Biochemist: Which surface of the ribonuclease E inhibitor RraB does this nanobody cover?

Structural biologist: It lies across several strands, their adjoining loops and part of a helix. Every structure and every verdict on binding here comes from computation, not measurement.

Biochemist: The target sequence is: MSWLSKVLGGSKKQPSQQAAKGSLDQATLGQLARAGADLGKATDVVNYLYLPDEALAQEAGLELRSAGFAVQVRPAAKGPTWLARANKDMIPTAANIQQMREQFEGLASRLGGEYDGWEAAITR

The starting nanobody, numbered sequentially rather than by an antibody scheme, is: DVQLVESGGGLVQPGGSLRLSCAASGFTIISYTMGWFRQAPGKEREFIGGIVLGSDSTYYAVSVKGRFTISRDNSKNTLYLQMNSLRPEDTAVYYCAASKLFRSPRPWSYDYWGQGTLVTVSS

Co-folded model of the target and the binder:
Amino acid sequence: MSWLSKVLGGSKKQPSQQAAKGSLDQATLGQLARAGADLGKATDVVNYLYLPDEALAQEAGLELRSAGFAVQVRPAAKGPTWLARANKDMIPTAANIQQMREQFEGLASRLGGEYDGWEAAITR
Amino acid sequence: DVQLVESGGGLVQPGGSLRLSCAASGFTIISYTMGWFRQAPGKEREFIGGIVLGSDSTYYAVSVKGRFTISRDNSKNTLYLQMNSLRPEDTAVYYCAASKLFRSPRPWSYDYWGQGTLVTVSS
């Protein structure tokens, strides 16, 4: 149960967690725009997905490559997990980022991993 | 070829100051997010701070905020780390790194790395 559900006194379910994640993504898009990004242009978007072991990270990598991502599987920089680092060129609209987040969070849930979020290059 | 070369490391007493340089070649540093990392013996590499591509905006890890300052000299294509009020726990190999991505404390966000320069803070 997330602390946001307790603090807000509302539902203890996914919708309040999704709204909080949506706010974080919106803030990131705002920071990119303020730094000069044209959010209507495709740019390199990189996702960080951590899995418990190498075999699971390679499994995630196969699914993500079939979905159009370039994937590098590496030991995490910290701790014993494995990173599936997945990137592709995409137009970073709020809707596209939300759909991408749902894809990575779903994969993390199915494979027992954790989605650590995304970063993007600036394209002007 | 892209290259990052750190310099300025050495032995310094607690409370002292040291300035590290990172000379870049093969690319223009203002076009990249530049970061400083450090690695103490037996520990994982730690993000210290960075300067965002295309701007003078800097950001720092909590452990060094207020003591360390990052700057960039575009005419020399060089990144700097000014370290003040040094403590024994600041002893580490210090690395500069460059990324095409907007801003990140993640080591895997960085495409290019220097060889490192050793800073020892000891009485």

Each step is compared with the best design so far, the template. What does the binder mutation Gly54→Tyr do?

Structural biologist: Gly54, in CDR2, has no consistent target contact. Tyrosine is predicted to be tolerated, so the template stays. The ring rests against target Ile122 and Arg124 without evident benefit.

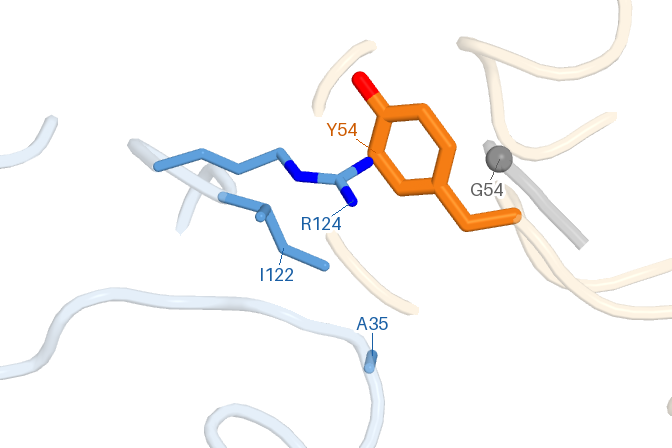
Gly54→Tyr near target Ala35, Ile122 and Arg124, with the old side chain gray, the new orange and target residues blue. Throughout, dashed lines are the polar contacts of just the one model drawn; some don't hold up in repeat predictions, and the text doesn't count them.

Biochemist: And Pro105→Glu, in CDR3?

Structural biologist: Pro105 also lacks a regular partner. The mutation is predicted to be advantageous and enters the template. Glutamate only grazes target Glu119, so the contacts don't explain the gain.

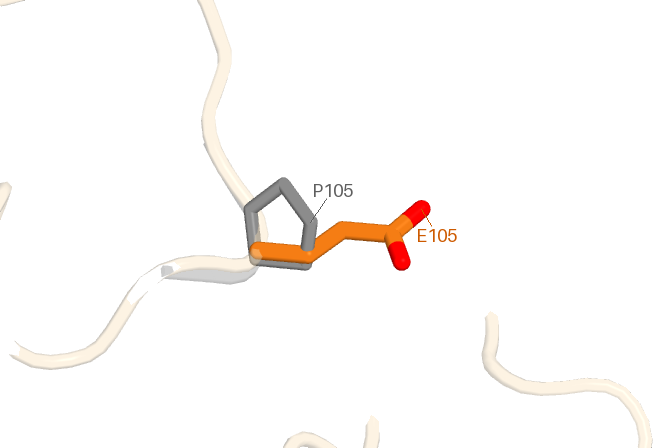
Pro105→Glu, with no target residue close enough to draw.

Biochemist: What about Leu101→Asn with Ser104→His?

Structural biologist: In CDR3, Leu101 sits against target Val46, Glu119, Ala120 and Ala121, while Ser104 hydrogen-bonds to Glu119. The pair is predicted to be severely damaging. No reliable pose emerges; lost nonpolar packing or a lost hydrogen bond could be responsible.

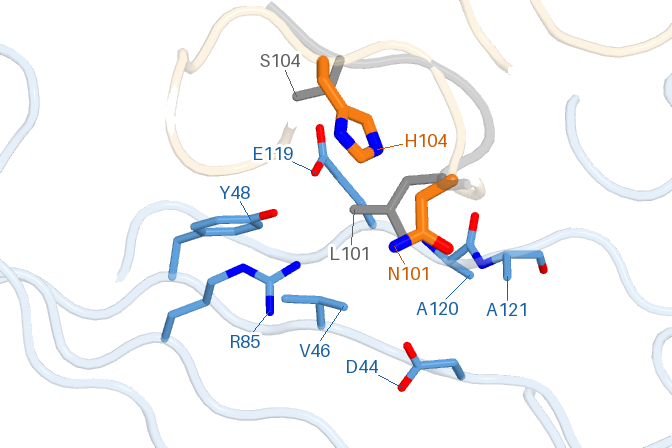
Leu101→Asn and Ser104→His, overlaid on the earlier pose near target Val46 and Glu119.

Biochemist: How does Arg106→Gln fare?

Structural biologist: This CDR3 arginine forms salt bridges with target Asp116 and Glu119, hydrogen-bonds to the Asp116 backbone and leans on Tyr48. Glutamine is predicted to be very damaging. The binder's placement becomes uncertain, probably because a shorter, neutral side chain cannot bridge the two acids.

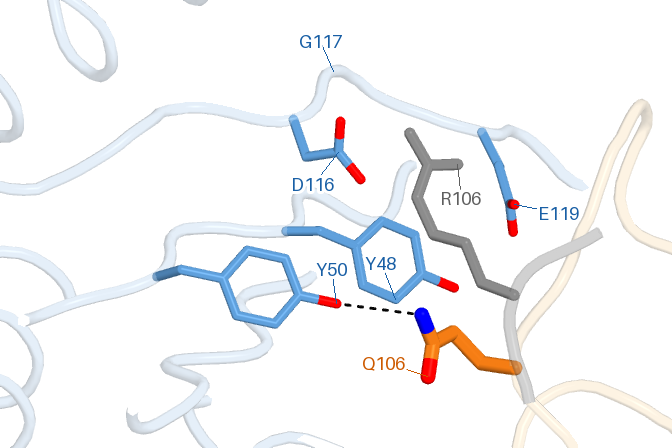
Arg106→Gln beside target Tyr48, Asp116 and Glu119.

Biochemist: Suppose Gly54→Tyr comes with Ser109→Gly?

Structural biologist: Gly54 now brushes target Arg124, and Ser109, in CDR3, hydrogen-bonds to target Tyr48 and Glu119. This step is predicted to be advantageous, and both mutations are kept. Tyr54 lies against Arg124, Gly109 only skims serine's former partners, and binder Arg106 gains packing against Glu119. Since tyrosine alone was neutral earlier, glycine may help the loop settle, though it isn't tested separately.

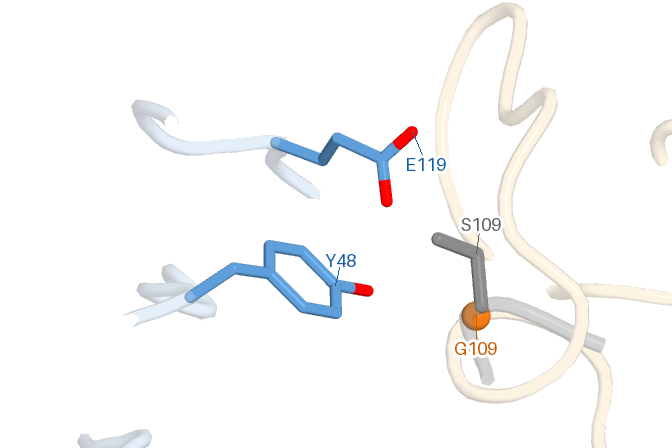
Ser109→Gly beside target Tyr48 and Glu119.

Biochemist: What happens with Tyr54→Gly plus Phe102→Ser?

Structural biologist: Tyr54 contacts target Arg124; Phe102, in CDR3, nestles against target Ile122 and the helix residues Gln31, Leu32 and Ala35. Together the mutations are predicted to be damaging. Ser102 keeps Ile122 and a backbone hydrogen bond to target Ala120 but loses the helix. Gly54 hardly reaches Arg124, and binder Arg106 loses its packing against target Glu119. The missing phenyl ring is a plausible cause, but not an isolated one.

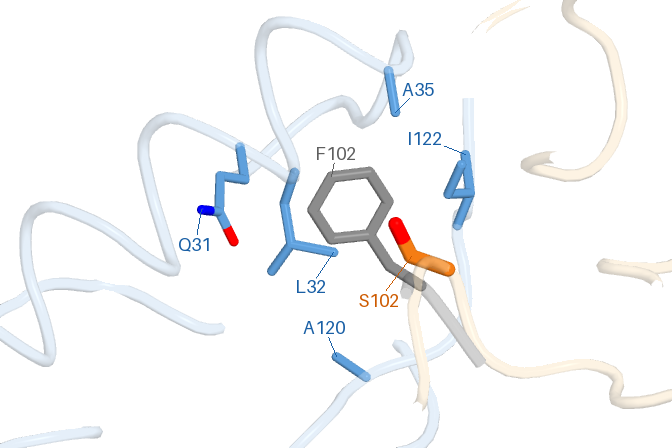
Phe102→Ser among target Gln31, Leu32, Ala35 and Ile122.

Biochemist: And Ser104→His alone?

Structural biologist: That replaces the hydroxyl bonded to target Glu119 and is predicted to be highly damaging. No convincing pose remains, suggesting that the ring is too bulky here.

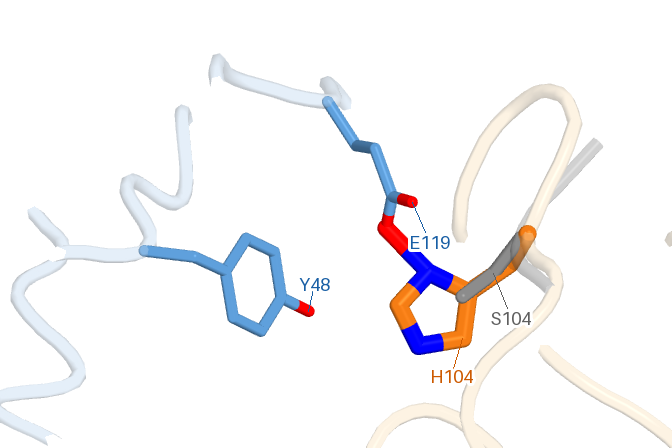
Ser104→His near target Tyr48 and Glu119.

Biochemist: What does Tyr54→Val change?

Structural biologist: It removes the ring lying against target Arg124. Valine is predicted to be tolerated, with no real change, so tyrosine stays. Valine lightly touches target Ala35 and Ile122; this position seems permissive.

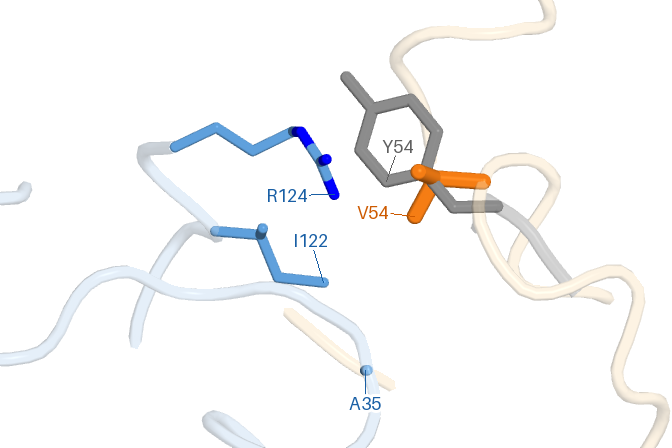
Tyr54→Val near target Ala35, Ile122 and Arg124.

Biochemist: How about Ser104→Asp with Arg106→Lys?

Structural biologist: Both original residues engage target Glu119, and the arginine also holds Asp116 and Tyr48. The combination is predicted to be severely damaging, leaving no trustworthy pose. Aspartate may repel Glu119, and lysine lacks arginine's broad hydrogen-bonding group, but their effects can't be separated.

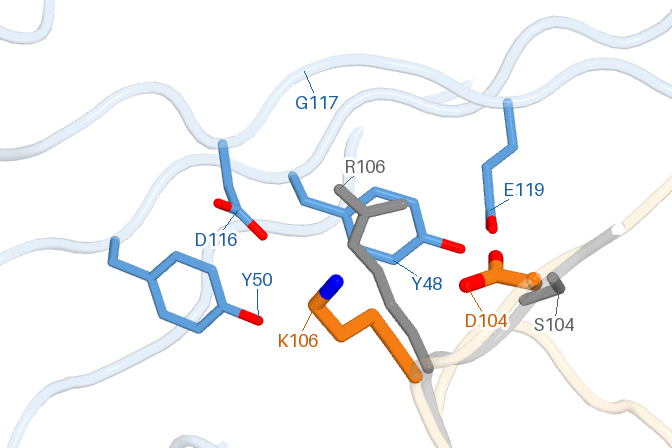
Ser104→Asp and Arg106→Lys, overlaid on the earlier pose near target Asp116 and Glu119.

Biochemist: And Ser104→Lys?

Structural biologist: Serine's partner is again target Glu119. Lysine is predicted to be very damaging, and the binder has no dependable placement. Size apparently matters more here than complementary charge.

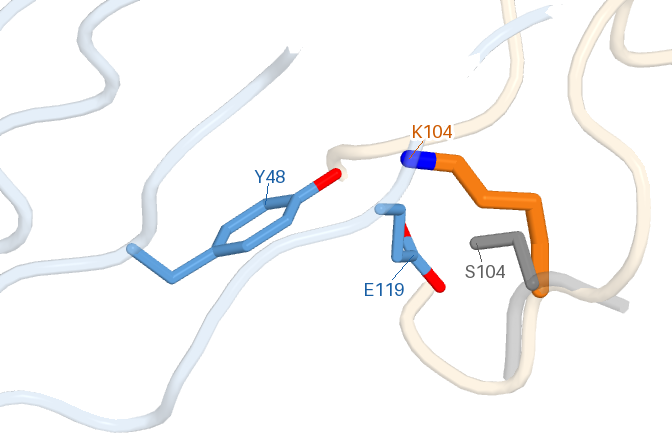
Ser104→Lys, overlaid on the earlier pose near target Tyr48 and Glu119.

Biochemist: What about Leu53→Arg, in CDR2?

Structural biologist: Leu53 rests on target Ile122. Replacing it is predicted to be damaging. Arginine only brushes target Ala121 and Ile122, and its charge probably suits those nonpolar residues poorly.

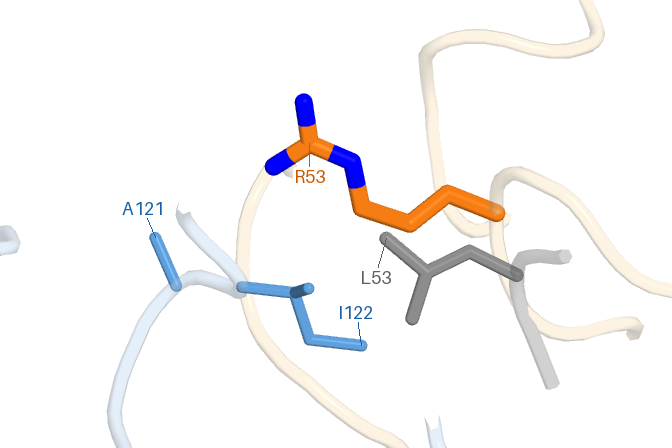
Leu53→Arg beside target Ala121 and Ile122.

Biochemist: How does Pro107→Val fare?

Structural biologist: This CDR3 proline meets Ala77 in a target loop. Valine is predicted to be advantageous and joins the template. It meets the same alanine, so the contacts leave the gain unexplained; a less constrained backbone is one possibility.

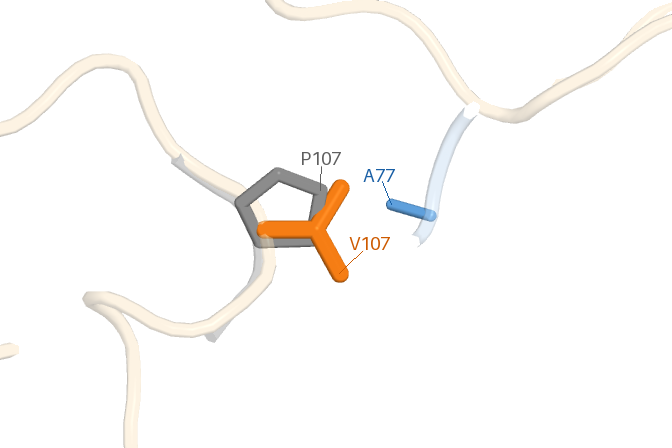
Pro107→Val beside target Ala77.

Biochemist: And Leu101→Tyr?

Structural biologist: Leucine currently covers target Val46, Glu119 and Ala120. Tyrosine is predicted to be tolerated but no better, so leucine remains. The ring keeps those partners, adds target Ala121 and hydrogen-bonds to target Asp44. Binder Lys100 and Asp111 also gain salt bridges to target Asp44 and Arg85, respectively. Extra contacts need not improve predicted binding.

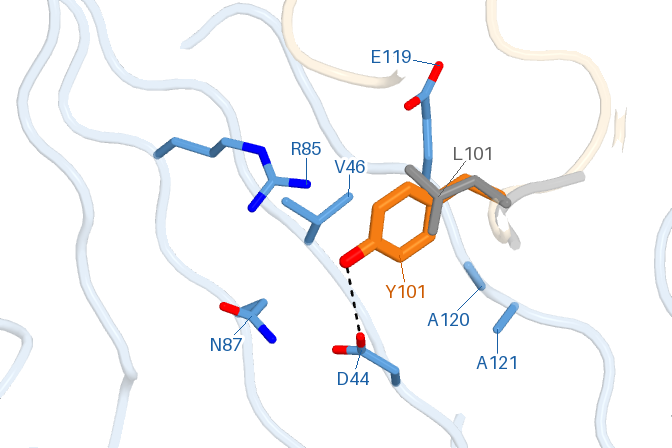
Leu101→Tyr among target Asp44, Val46, Glu119 and Ala120.

Biochemist: What follows from Tyr54→Ser with Arg106→Asn?

Structural biologist: Tyr54 now just grazes target Arg124, while Arg106 holds target Tyr48, Asp116 and Glu119. This step is predicted to be damaging. Ser54 skims target Ala35 and Arg124. Asn106 keeps Tyr48 and hydrogen-bonds to target Tyr50, but the salt bridges vanish, as does binder Trp108's bond to the target Pro75 backbone. Binder Glu44 gains contact with target Ala77, and binder Glu105 a backbone bond to Glu119. The lost bridges are the likeliest cause, although two residues change.

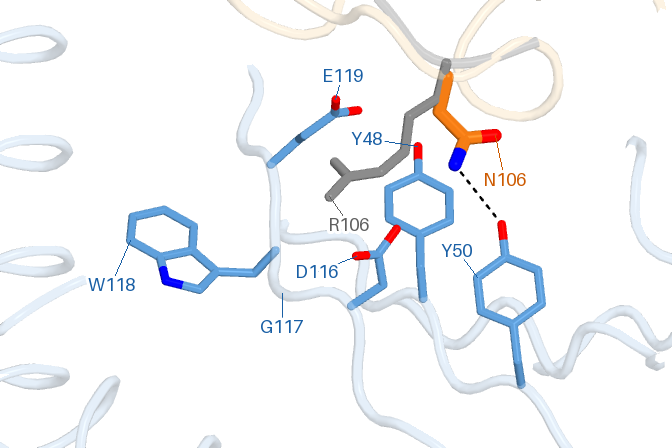
Arg106→Asn near target Tyr48, Tyr50, Asp116 and Glu119.

Biochemist: What does Gly109→Leu do?

Structural biologist: Glycine makes only glancing contact with target Tyr48 and Glu119. Leucine is predicted to be strongly damaging. No reliable pose is found, probably because a space that accepts serine or glycine cannot hold leucine.

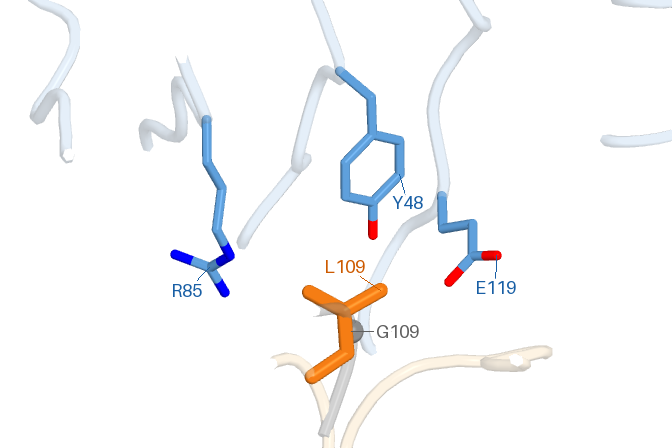
Gly109→Leu near target Tyr48, Arg85 and Glu119.

Biochemist: And Leu101→Thr?

Structural biologist: Leucine's partners are still target Val46, Glu119 and Ala120. Threonine is predicted to be damaging. It retains the latter two and hydrogen-bonds to Glu119 but loses Val46, suggesting that nonpolar reach matters more than the added bond.

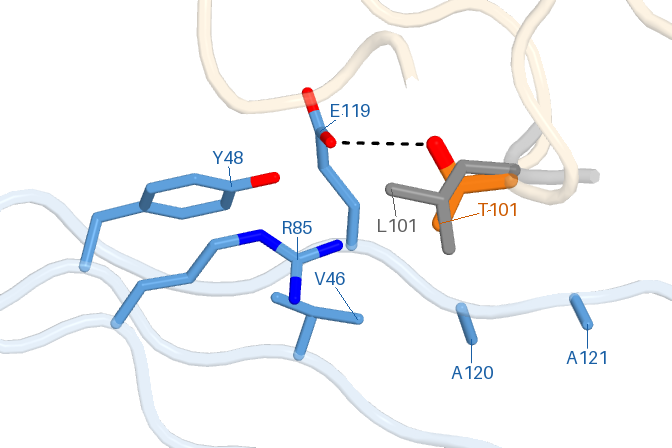
Leu101→Thr near target Val46, Glu119 and Ala120.

Biochemist: How about Glu105→Arg?

Structural biologist: The glutamate scarcely touches target Glu119. Reversing its charge is predicted to be severely damaging, and the pose becomes uncertain. Direct contacts don't explain this, though repulsion from nearby binder arginines could disturb the loop.

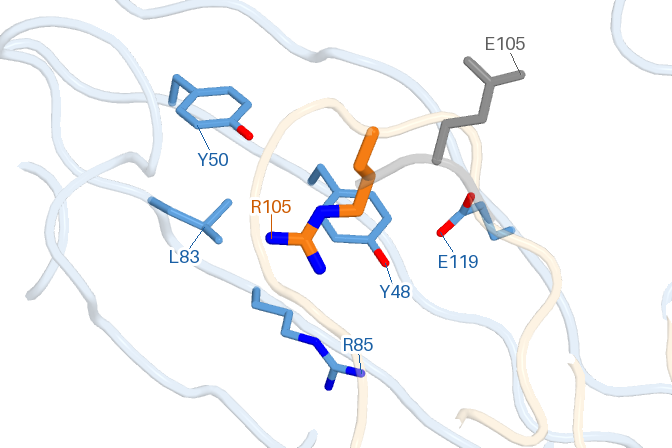
Glu105→Arg, overlaid on the earlier pose near target Tyr48, Arg85 and Glu119.

Biochemist: And Ser104→Pro?

Structural biologist: Serine donates its hydrogen bond to target Glu119. Proline is predicted to be damaging, though less so than histidine or lysine. It only brushes Glu119, and binder Arg106 loses packing there, while binder Glu105 gains a backbone bond to it and binder Leu101 reaches target Ala121. A compact residue seemingly fits but cannot replace the hydroxyl.

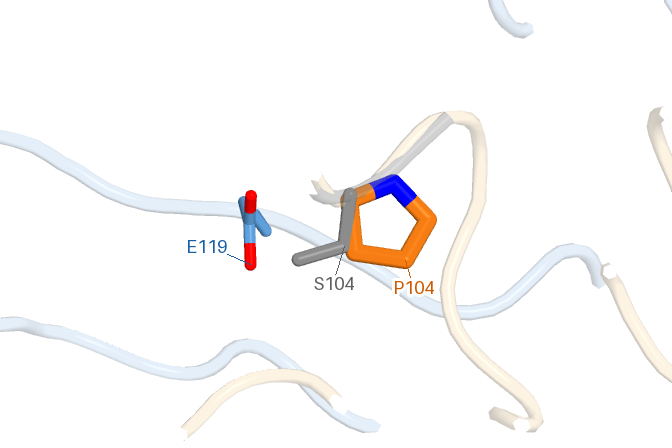
Ser104→Pro beside target Glu119.

Biochemist: Which design comes out best overall?

Structural biologist: The one carrying Gly54→Tyr, Pro105→Glu, Pro107→Val and Ser109→Gly. It is predicted to be far better than the start, with a confidently modelled interface. Its sequence is: DVQLVESGGGLVQPGGSLRLSCAASGFTIISYTMGWFRQAPGKEREFIGGIVLYSDSTYYAVSVKGRFTISRDNSKNTLYLQMNSLRPEDTAVYYCAASKLFRSERVWGYDYWGQGTLVTVSS

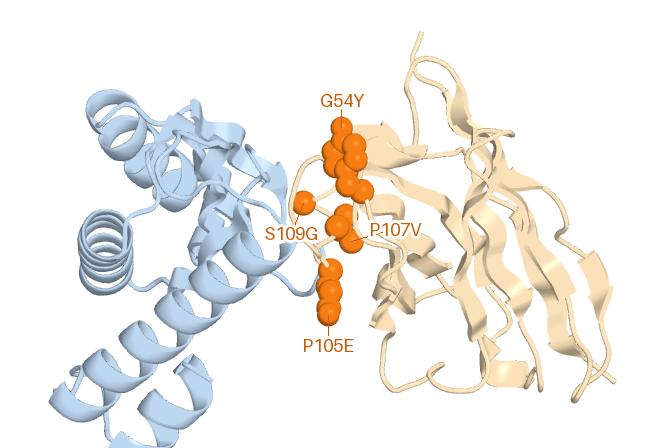
The final complex, with the target pale blue, the binder pale orange and side chains that differ from the start as orange spheres.

Biochemist: So what does this target want from a binder?

Structural biologist: The predictions favor a CDR3 that meets the target's acids with Arg106, bridging Asp116 and Glu119, and a small hydrogen-bond donor, Ser104. They favor leucine or tyrosine at binder position 101 to reach target Val46, and probably aromatic Phe102 against the helix. Binder Trp108, against target Arg74 and Leu83, and framework Glu44, against target Lys78 and Gly79, complete the interface, though neither is varied.

Elsewhere in the binder, they prefer nonpolar Leu53 and Val107, acidic Glu105 and a tiny residue at 109, while position 54 allows more choice. They argue against bulk at 104 or 109, proline at 104, a short polar residue at 101, arginine at 53 or 105, and giving up the arginine at 106.